Mutating a nanobody against a bacterial DUF2442 protein

The starting design was a 116-residue nanobody modelled against a largely helical patch of a bacterial DUF2442 domain-containing protein. All structures and binding effects here were computed, and only experiments could confirm them.

Target sequence: MNKKHFRINSVEPLPDYKLRISFADETTFELSLAEWIKTSRALSPLKDPELFAKARVGFAGASVEWVQDELDLAADNLRNLAVEQAGGIGHERIRNWLHETGLTLNQAADALGISRRMLIYYRDGEKPVPRHIWLACLGWEATRPKDPKLLPERIPSVQEYAAIHQS

Starting nanobody, numbered sequentially along the chain: QVQLVESGGGLVRTGGSLRLSCAASGSISINMDWKWYRQAPGLQREWIATISFYGSTRYASSVEGRFTGSRENEETVYLYLNNLEPEDTAVYYCEVWNPFSGDGYWGQGTQVTVSS

In silico complex, binder last:
């Protein structure tokens, strides 16, 4: 899906394995690939600063590429990394949470107290994920309620909450 | 097609430790997350850990502080289980999952049994 927030307009390689990337939704990020390059065999050629400096926008803005058809990174991966490094909550966290919990979109929306459409916006990276939404995801996981709503009709005692977690 | 094999399970007494391994039959794409789950008899599968493709980790509250995941390389991750209790008895599964495409692979599981 070539949404504006996943379509790269420009990329500028910077020193120390950084990129400055602009997306079609008029956002611009600086991000570091240093940890990815350090931990990935596939990306290890990018340790060469001459190769790293050859970064360019891939076909239809869908990637940053260094070697056509051999060495590139997808725009959605880069967007998520950029949002996370800027201190935000990337859409990957929401996708992971939905997968890990096994909740349907309707159940997850009810659990978070938001509309199904708003949840889809967060899942797809179209809107910034608010901090309180991520905290609600974590809170749901920690309590694992039978009803996906955060506050049950009866407020359990501290001992009852502790028994739910079985620490 | 990638296949995952968990290993390292076994019988251990309360307070003991184990290291579980998950090995892939081939290279995993860098955009894949590694996850650990467990399932005790008669219960639903429970997510317990995620190791992101860049190496960061997140844990379920029930195991945080006792379990530690790490990625050895693009083909292998570990889960260190410490201070085990009988309630940790379960089959432990690993999953590799692409959060962007939704594609993924599951292992067959390894049994962990914690005795008093």

The nanobody's CDR1 and CDR3 loops met the target helix running from H91 to E100, with CDR3 also reaching target D76, N77 and N80. In CDR2, F53 and Y54 rested on target W36, while R58 paired with target E100. The framework contributed too, with E74 and E75 forming salt bridges to target R41. Each candidate was built from, and compared with, the best design so far, called the reference.

The first candidate, D33Y/W97Y, was predicted to stabilize the complex. In CDR1, D33 had hydrogen-bonded to target N96 but sat near the like charge of target E92. Tyrosine packed against both and hydrogen-bonded to E92, plausibly replacing repulsion with attraction. In CDR3, W97 had touched target R95, N96 and H99, whereas the smaller tyrosine touched only H99. Binder F53 also moved off target W36 toward T39. Neither mutation could be credited alone, and both were carried forward in the new reference.

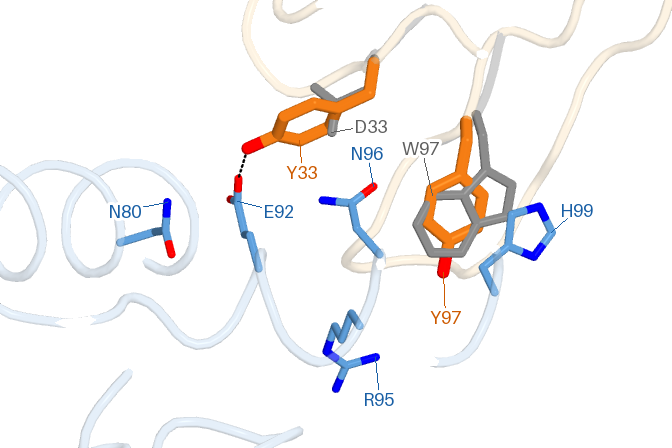
D33Y and W97Y near target E92, N96 and H99, with old side chains in gray, new ones in orange and target residues in blue. These views use one predicted model apiece and draw its polar contacts as dashes; the discussion ignores those that don't recur across predictions.

With N31D/Y54F/F100I, predicted affinity fell sharply. Binder N31 had only grazed target N77, while Y54 lay on target W36 and F100 on target D76. The candidate added a negative charge and removed a hydroxyl and an aromatic ring. It had no reliable pose, so its new contacts could not be read.

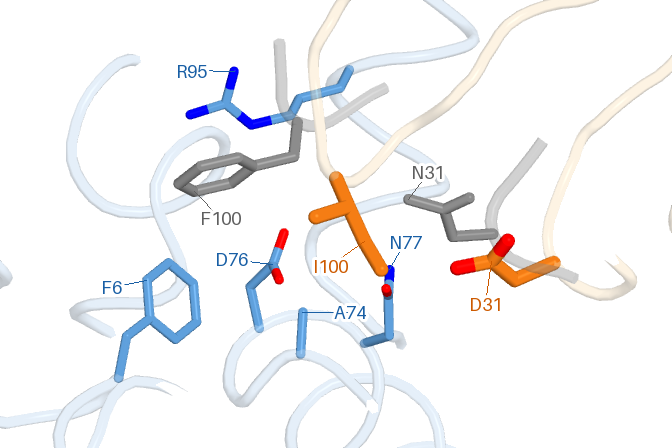
N31D and F100I overlaid on the reference pose, near target D76, N77 and R95.

I30V/F100L was predicted to bind much worse. In the reference, CDR1's I30 packed against target W36 and L73. Valine is shorter, and leucine lacks the flat ring that F100 set against target D76. Poorer packing was a possible cause, though the model found no dependable placement.

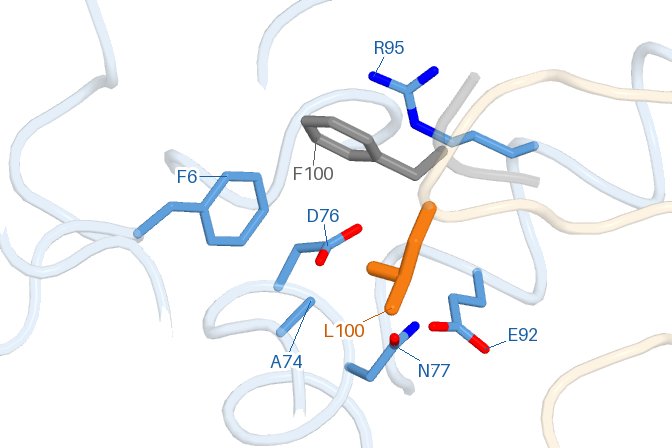
F100L overlaid on the reference pose, near target D76, N77 and E92.

K35H/T50K was predicted to destabilize the complex greatly, leaving its arrangement uncertain. Binder K35 had formed a salt bridge with target E100 and a hydrogen bond with target N96, and CDR2's T50 had also hydrogen-bonded to E100. Histidine is shorter than lysine and usually neutral, and a lysine at 50 may have been too long to use the nearby acid.

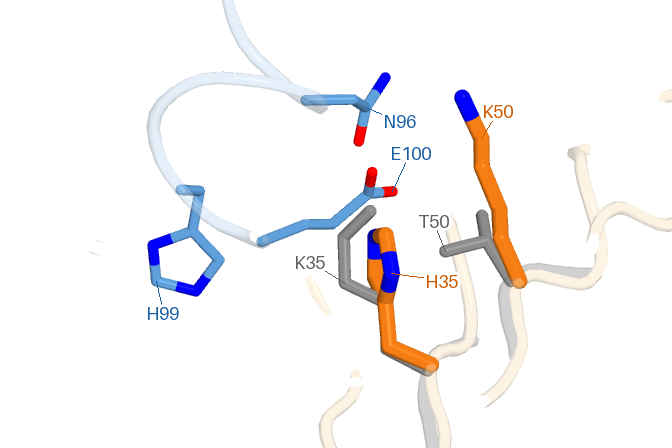
K35H and T50K overlaid on the reference pose, near target N96, H99 and E100.

Predicted affinity dropped steeply for N31Y/Y54F. A bulky ring replaced the small amide beside target N77, and the ring on target W36 lost its hydroxyl. No trustworthy pose emerged, and the old contacts offered little explanation.

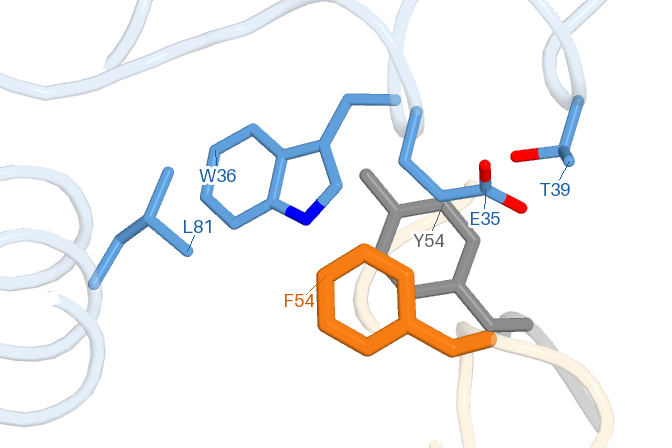
Y54F near target E35, W36 and T39.

Y54S/E95P/F100Y was also predicted to bind far worse, without a settled pose. Serine removed the ring facing target W36, and tyrosine added a hydroxyl near target D76. Proline, at the base of CDR3, could not supply the hydrogen bond from binder E95 to target H99 and may have distorted the backbone. Their separate effects remained unknown.

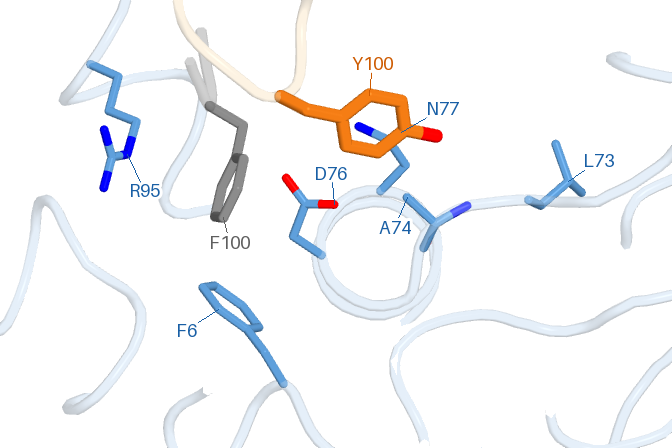
F100Y overlaid on the reference pose, near target D76, N77 and R95.

For I30S/Y97W, the prediction was a large fall in affinity. Serine gave up the hydrophobic packing on target W36 and L73, and the restored tryptophan did not keep Y97's contact with target H99. Neither touched the target consistently. The nanobody shifted, pulling its F53 off target T39 and S40 and breaking the salt bridge from its E74 to target R41.

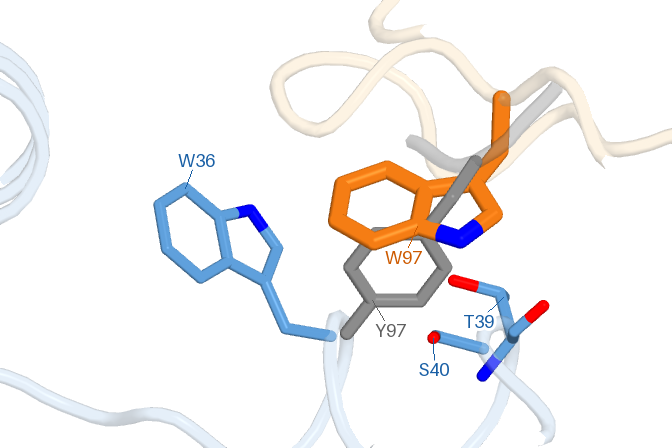
Y97W with the reference nanobody overlaid on the new pose, shown with target W36, T39 and S40.

F53Y/Y54F, which moved a hydroxyl between neighboring CDR2 rings, was predicted to destabilize the complex severely. Binder F53 had lain against target T39 and S40, and Y54 against target W36. With the new pose unresolved, the contacts could not explain the cost of so modest a change.

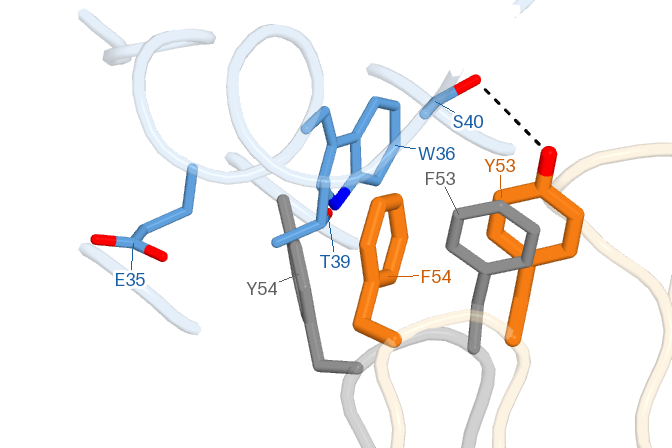
F53Y and Y54F near target W36, T39 and S40.

Y33R/F53Q brought a steep decline in predicted affinity. Arginine could in principle pair with target E92, but no credible pose showed this. The candidate gave up the rings that had packed on target E92 and N96 and on T39 and S40, suggesting that a complementary charge was not enough to offset those losses.

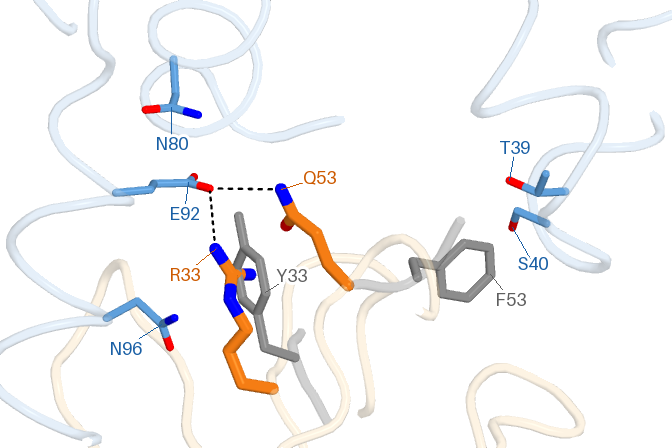
Y33R and F53Q near target T39, S40, E92 and N96.

I30F/K35R was predicted to bind considerably worse. Arginine preserved lysine's interactions with target N96, H99 and E100, while phenylalanine touched target L43 and L73 instead of W36 and L73. The nanobody moved, losing F53's packing on target T39 and S40 and E74's salt bridge to target R41. Keeping local bonds had not ensured the fit elsewhere.

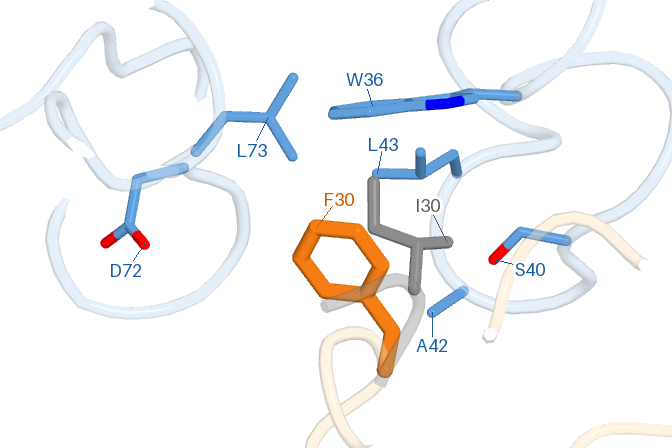
I30F near target W36, L43 and L73.

With Y33F/Y54D, predicted affinity was much lower and the pose was undetermined. Phenylalanine lacked the hydroxyl for a hydrogen bond to target E92. Aspartate put a small charged group where a ring had covered target W36. Either loss could have mattered.

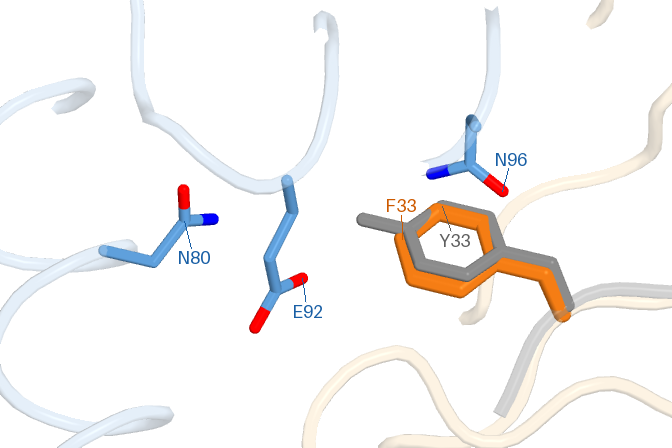
Y33F overlaid on the reference pose, near target N80, E92 and N96.

K35Y/Y97V/P99H was predicted to destabilize the complex markedly. Tyrosine at 35 still hydrogen-bonded to target N96 but could not form the salt bridge to target E100. Valine stayed against target H99. Histidine, replacing CDR3's proline, touched target R95 and N96 but lost the packing on E92 and the backbone hydrogen bond to R95. The pose changed as well, with binder F53 leaving target T39 and S40 for W36 and N77.

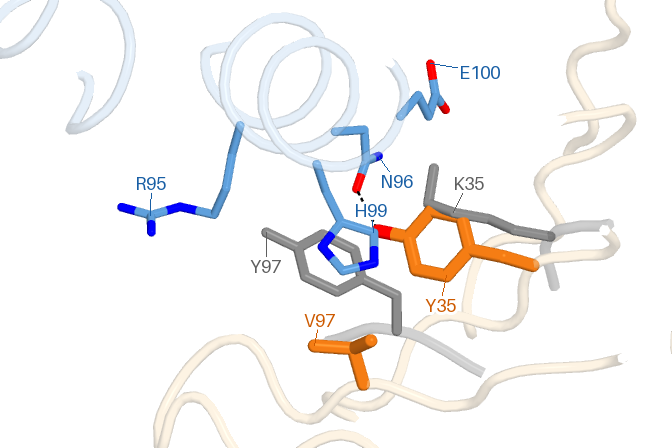
K35Y and Y97V near target N96, H99 and E100.

Predicted affinity fell heavily with R58G/P99T, which lacked a reliable pose. In the reference, binder R58 formed salt bridges with target E100 and E141 and lay against W134, none of which glycine can do. Threonine may also have loosened the CDR3 backbone that bonded to target R95.

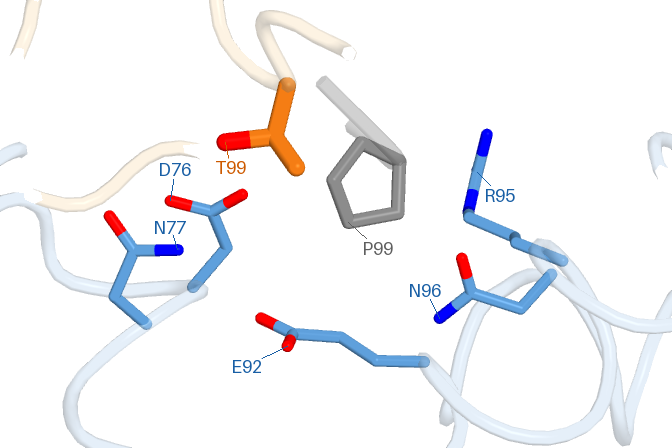
P99T overlaid on the reference pose, near target E92, R95 and N96.

F53D/Y97H/P99D was predicted to bind far worse. It removed the ring on target T39 and S40, shrank the one on target H99, and introduced an acid where proline had touched target E92. Charge repulsion and lost packing were plausible, but the pose was too uncertain to show either.

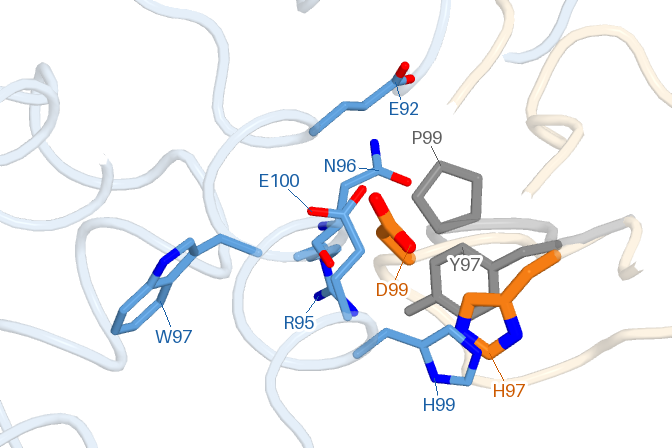
Y97H and P99D overlaid on the reference pose, near target E92, R95 and H99.

Y33F/F100Y lowered predicted affinity substantially. Binder Y100 kept the packing on target D76 and gained hydrogen bonds to target H91 and E92. F33, however, touched only target N96, having lost its hold on E92. The nanobody shifted, and its F53 left target T39 while its E74 lost the salt bridge to target R41. The new hydrogen bonds apparently did not make up for these losses.

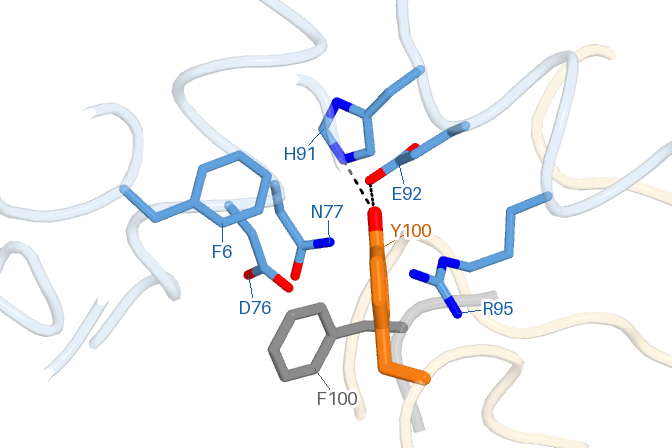
F100Y near target D76, H91 and E92.

I30L/Y33S/P99S was predicted to destabilize the complex strongly, with no clear pose. Leucine reshaped the side chain against target W36 and L73, while the serines removed the ring on target E92 and N96 and the rigid proline beside target R95. Small, flexible replacements may have left this surface poorly filled.

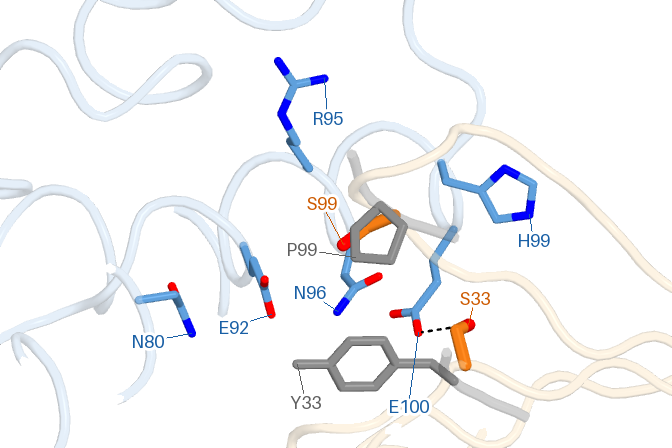
Y33S and P99S near target E92, R95 and N96.

For N31Y/K35N/E95Q, predicted affinity again fell far below the reference. Tyrosine added bulk by target N77, asparagine removed the charge paired with target E100, and glutamine neutralized the acid bonded to target H99. Weaker polar pairing was a reasonable inference, although no convincing pose supported it.

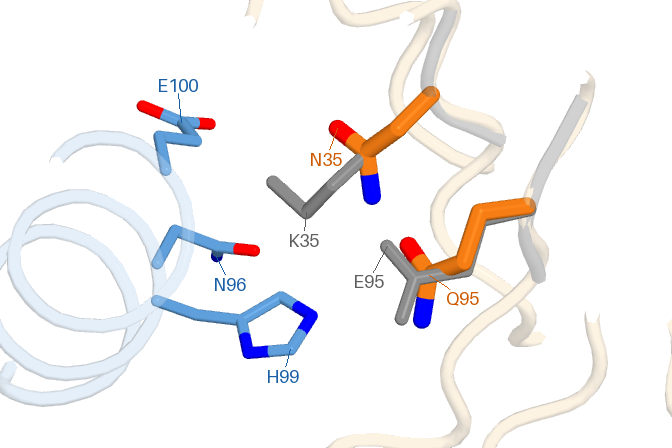
K35N and E95Q overlaid on the reference pose, near target N96, H99 and E100.

With N31K/Y54W/F100Y, predicted affinity rose sharply. Lysine packed on target N77, which asparagine had only brushed, and tryptophan offered target W36 a broader ring. Where F100 had touched target D76, Y100 packed against D76, H91, E92 and R95 and hydrogen-bonded to H91, E92 and the D76 backbone. Binder P99 lost contact with target E92, but framework W47 and S61 regained target E141. F100Y had also appeared in poorer candidates, so any benefit seemed to depend on its partners, here including an intact Y33. All three mutations were kept.

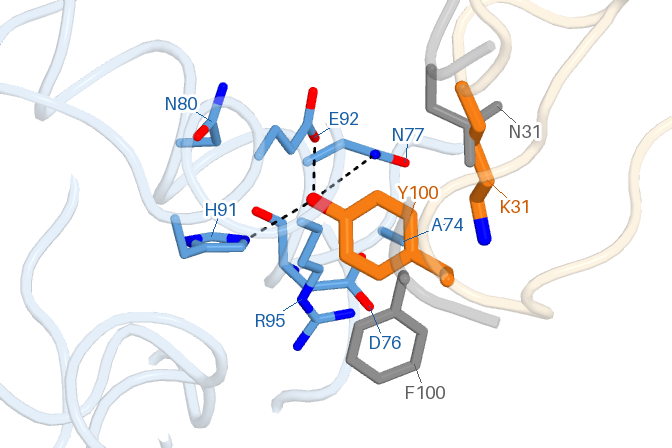
N31K and F100Y near target D76, N77, H91 and E92.

The best design overall was therefore N31K/D33Y/Y54W/W97Y/F100Y. It had a confidently modelled interface and was predicted to bind far better than the start.

Final nanobody: QVQLVESGGGLVRTGGSLRLSCAASGSISIKMYWKWYRQAPGLQREWIATISFWGSTRYASSVEGRFTGSRENEETVYLYLNNLEPEDTAVYYCEVYNPYSGDGYWGQGTQVTVSS

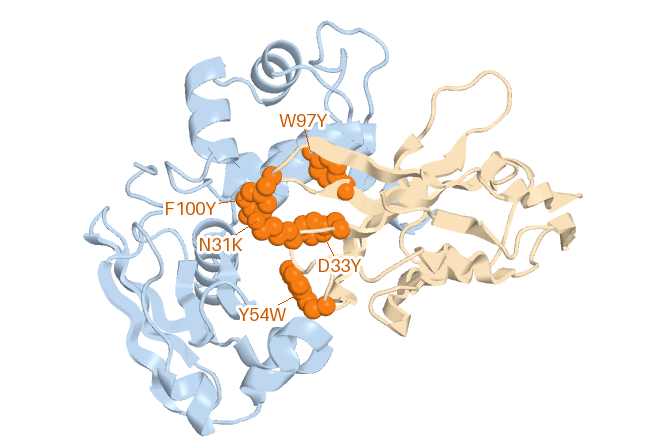
The final complex, with the target in pale blue, the nanobody in pale orange and the mutated side chains as orange spheres.

For this target, the predictions favored rings that both pack and hydrogen-bond around target E92, supplied by tyrosines at binder positions 33 and 100. Along the same helix, they favored binder K35, T50 and R58 around target E100, binder E95 and Y97 against target H99, and binder P99 beside target R95. Elsewhere, the preferred design set I30 and W54 on target W36, F53 on target T39 and S40, K31 on target N77, and framework acids E74 and E75 by target R41.

The predictions disfavored candidates that put an acid near target E92, removed the positive charges near target E100, replaced binder I30 or P99, or traded aromatic contacts for small or polar side chains. Because the mutations came in groups, these preferences applied most securely to combinations, and the favored ones added contacts while keeping the rest of the nanobody seated.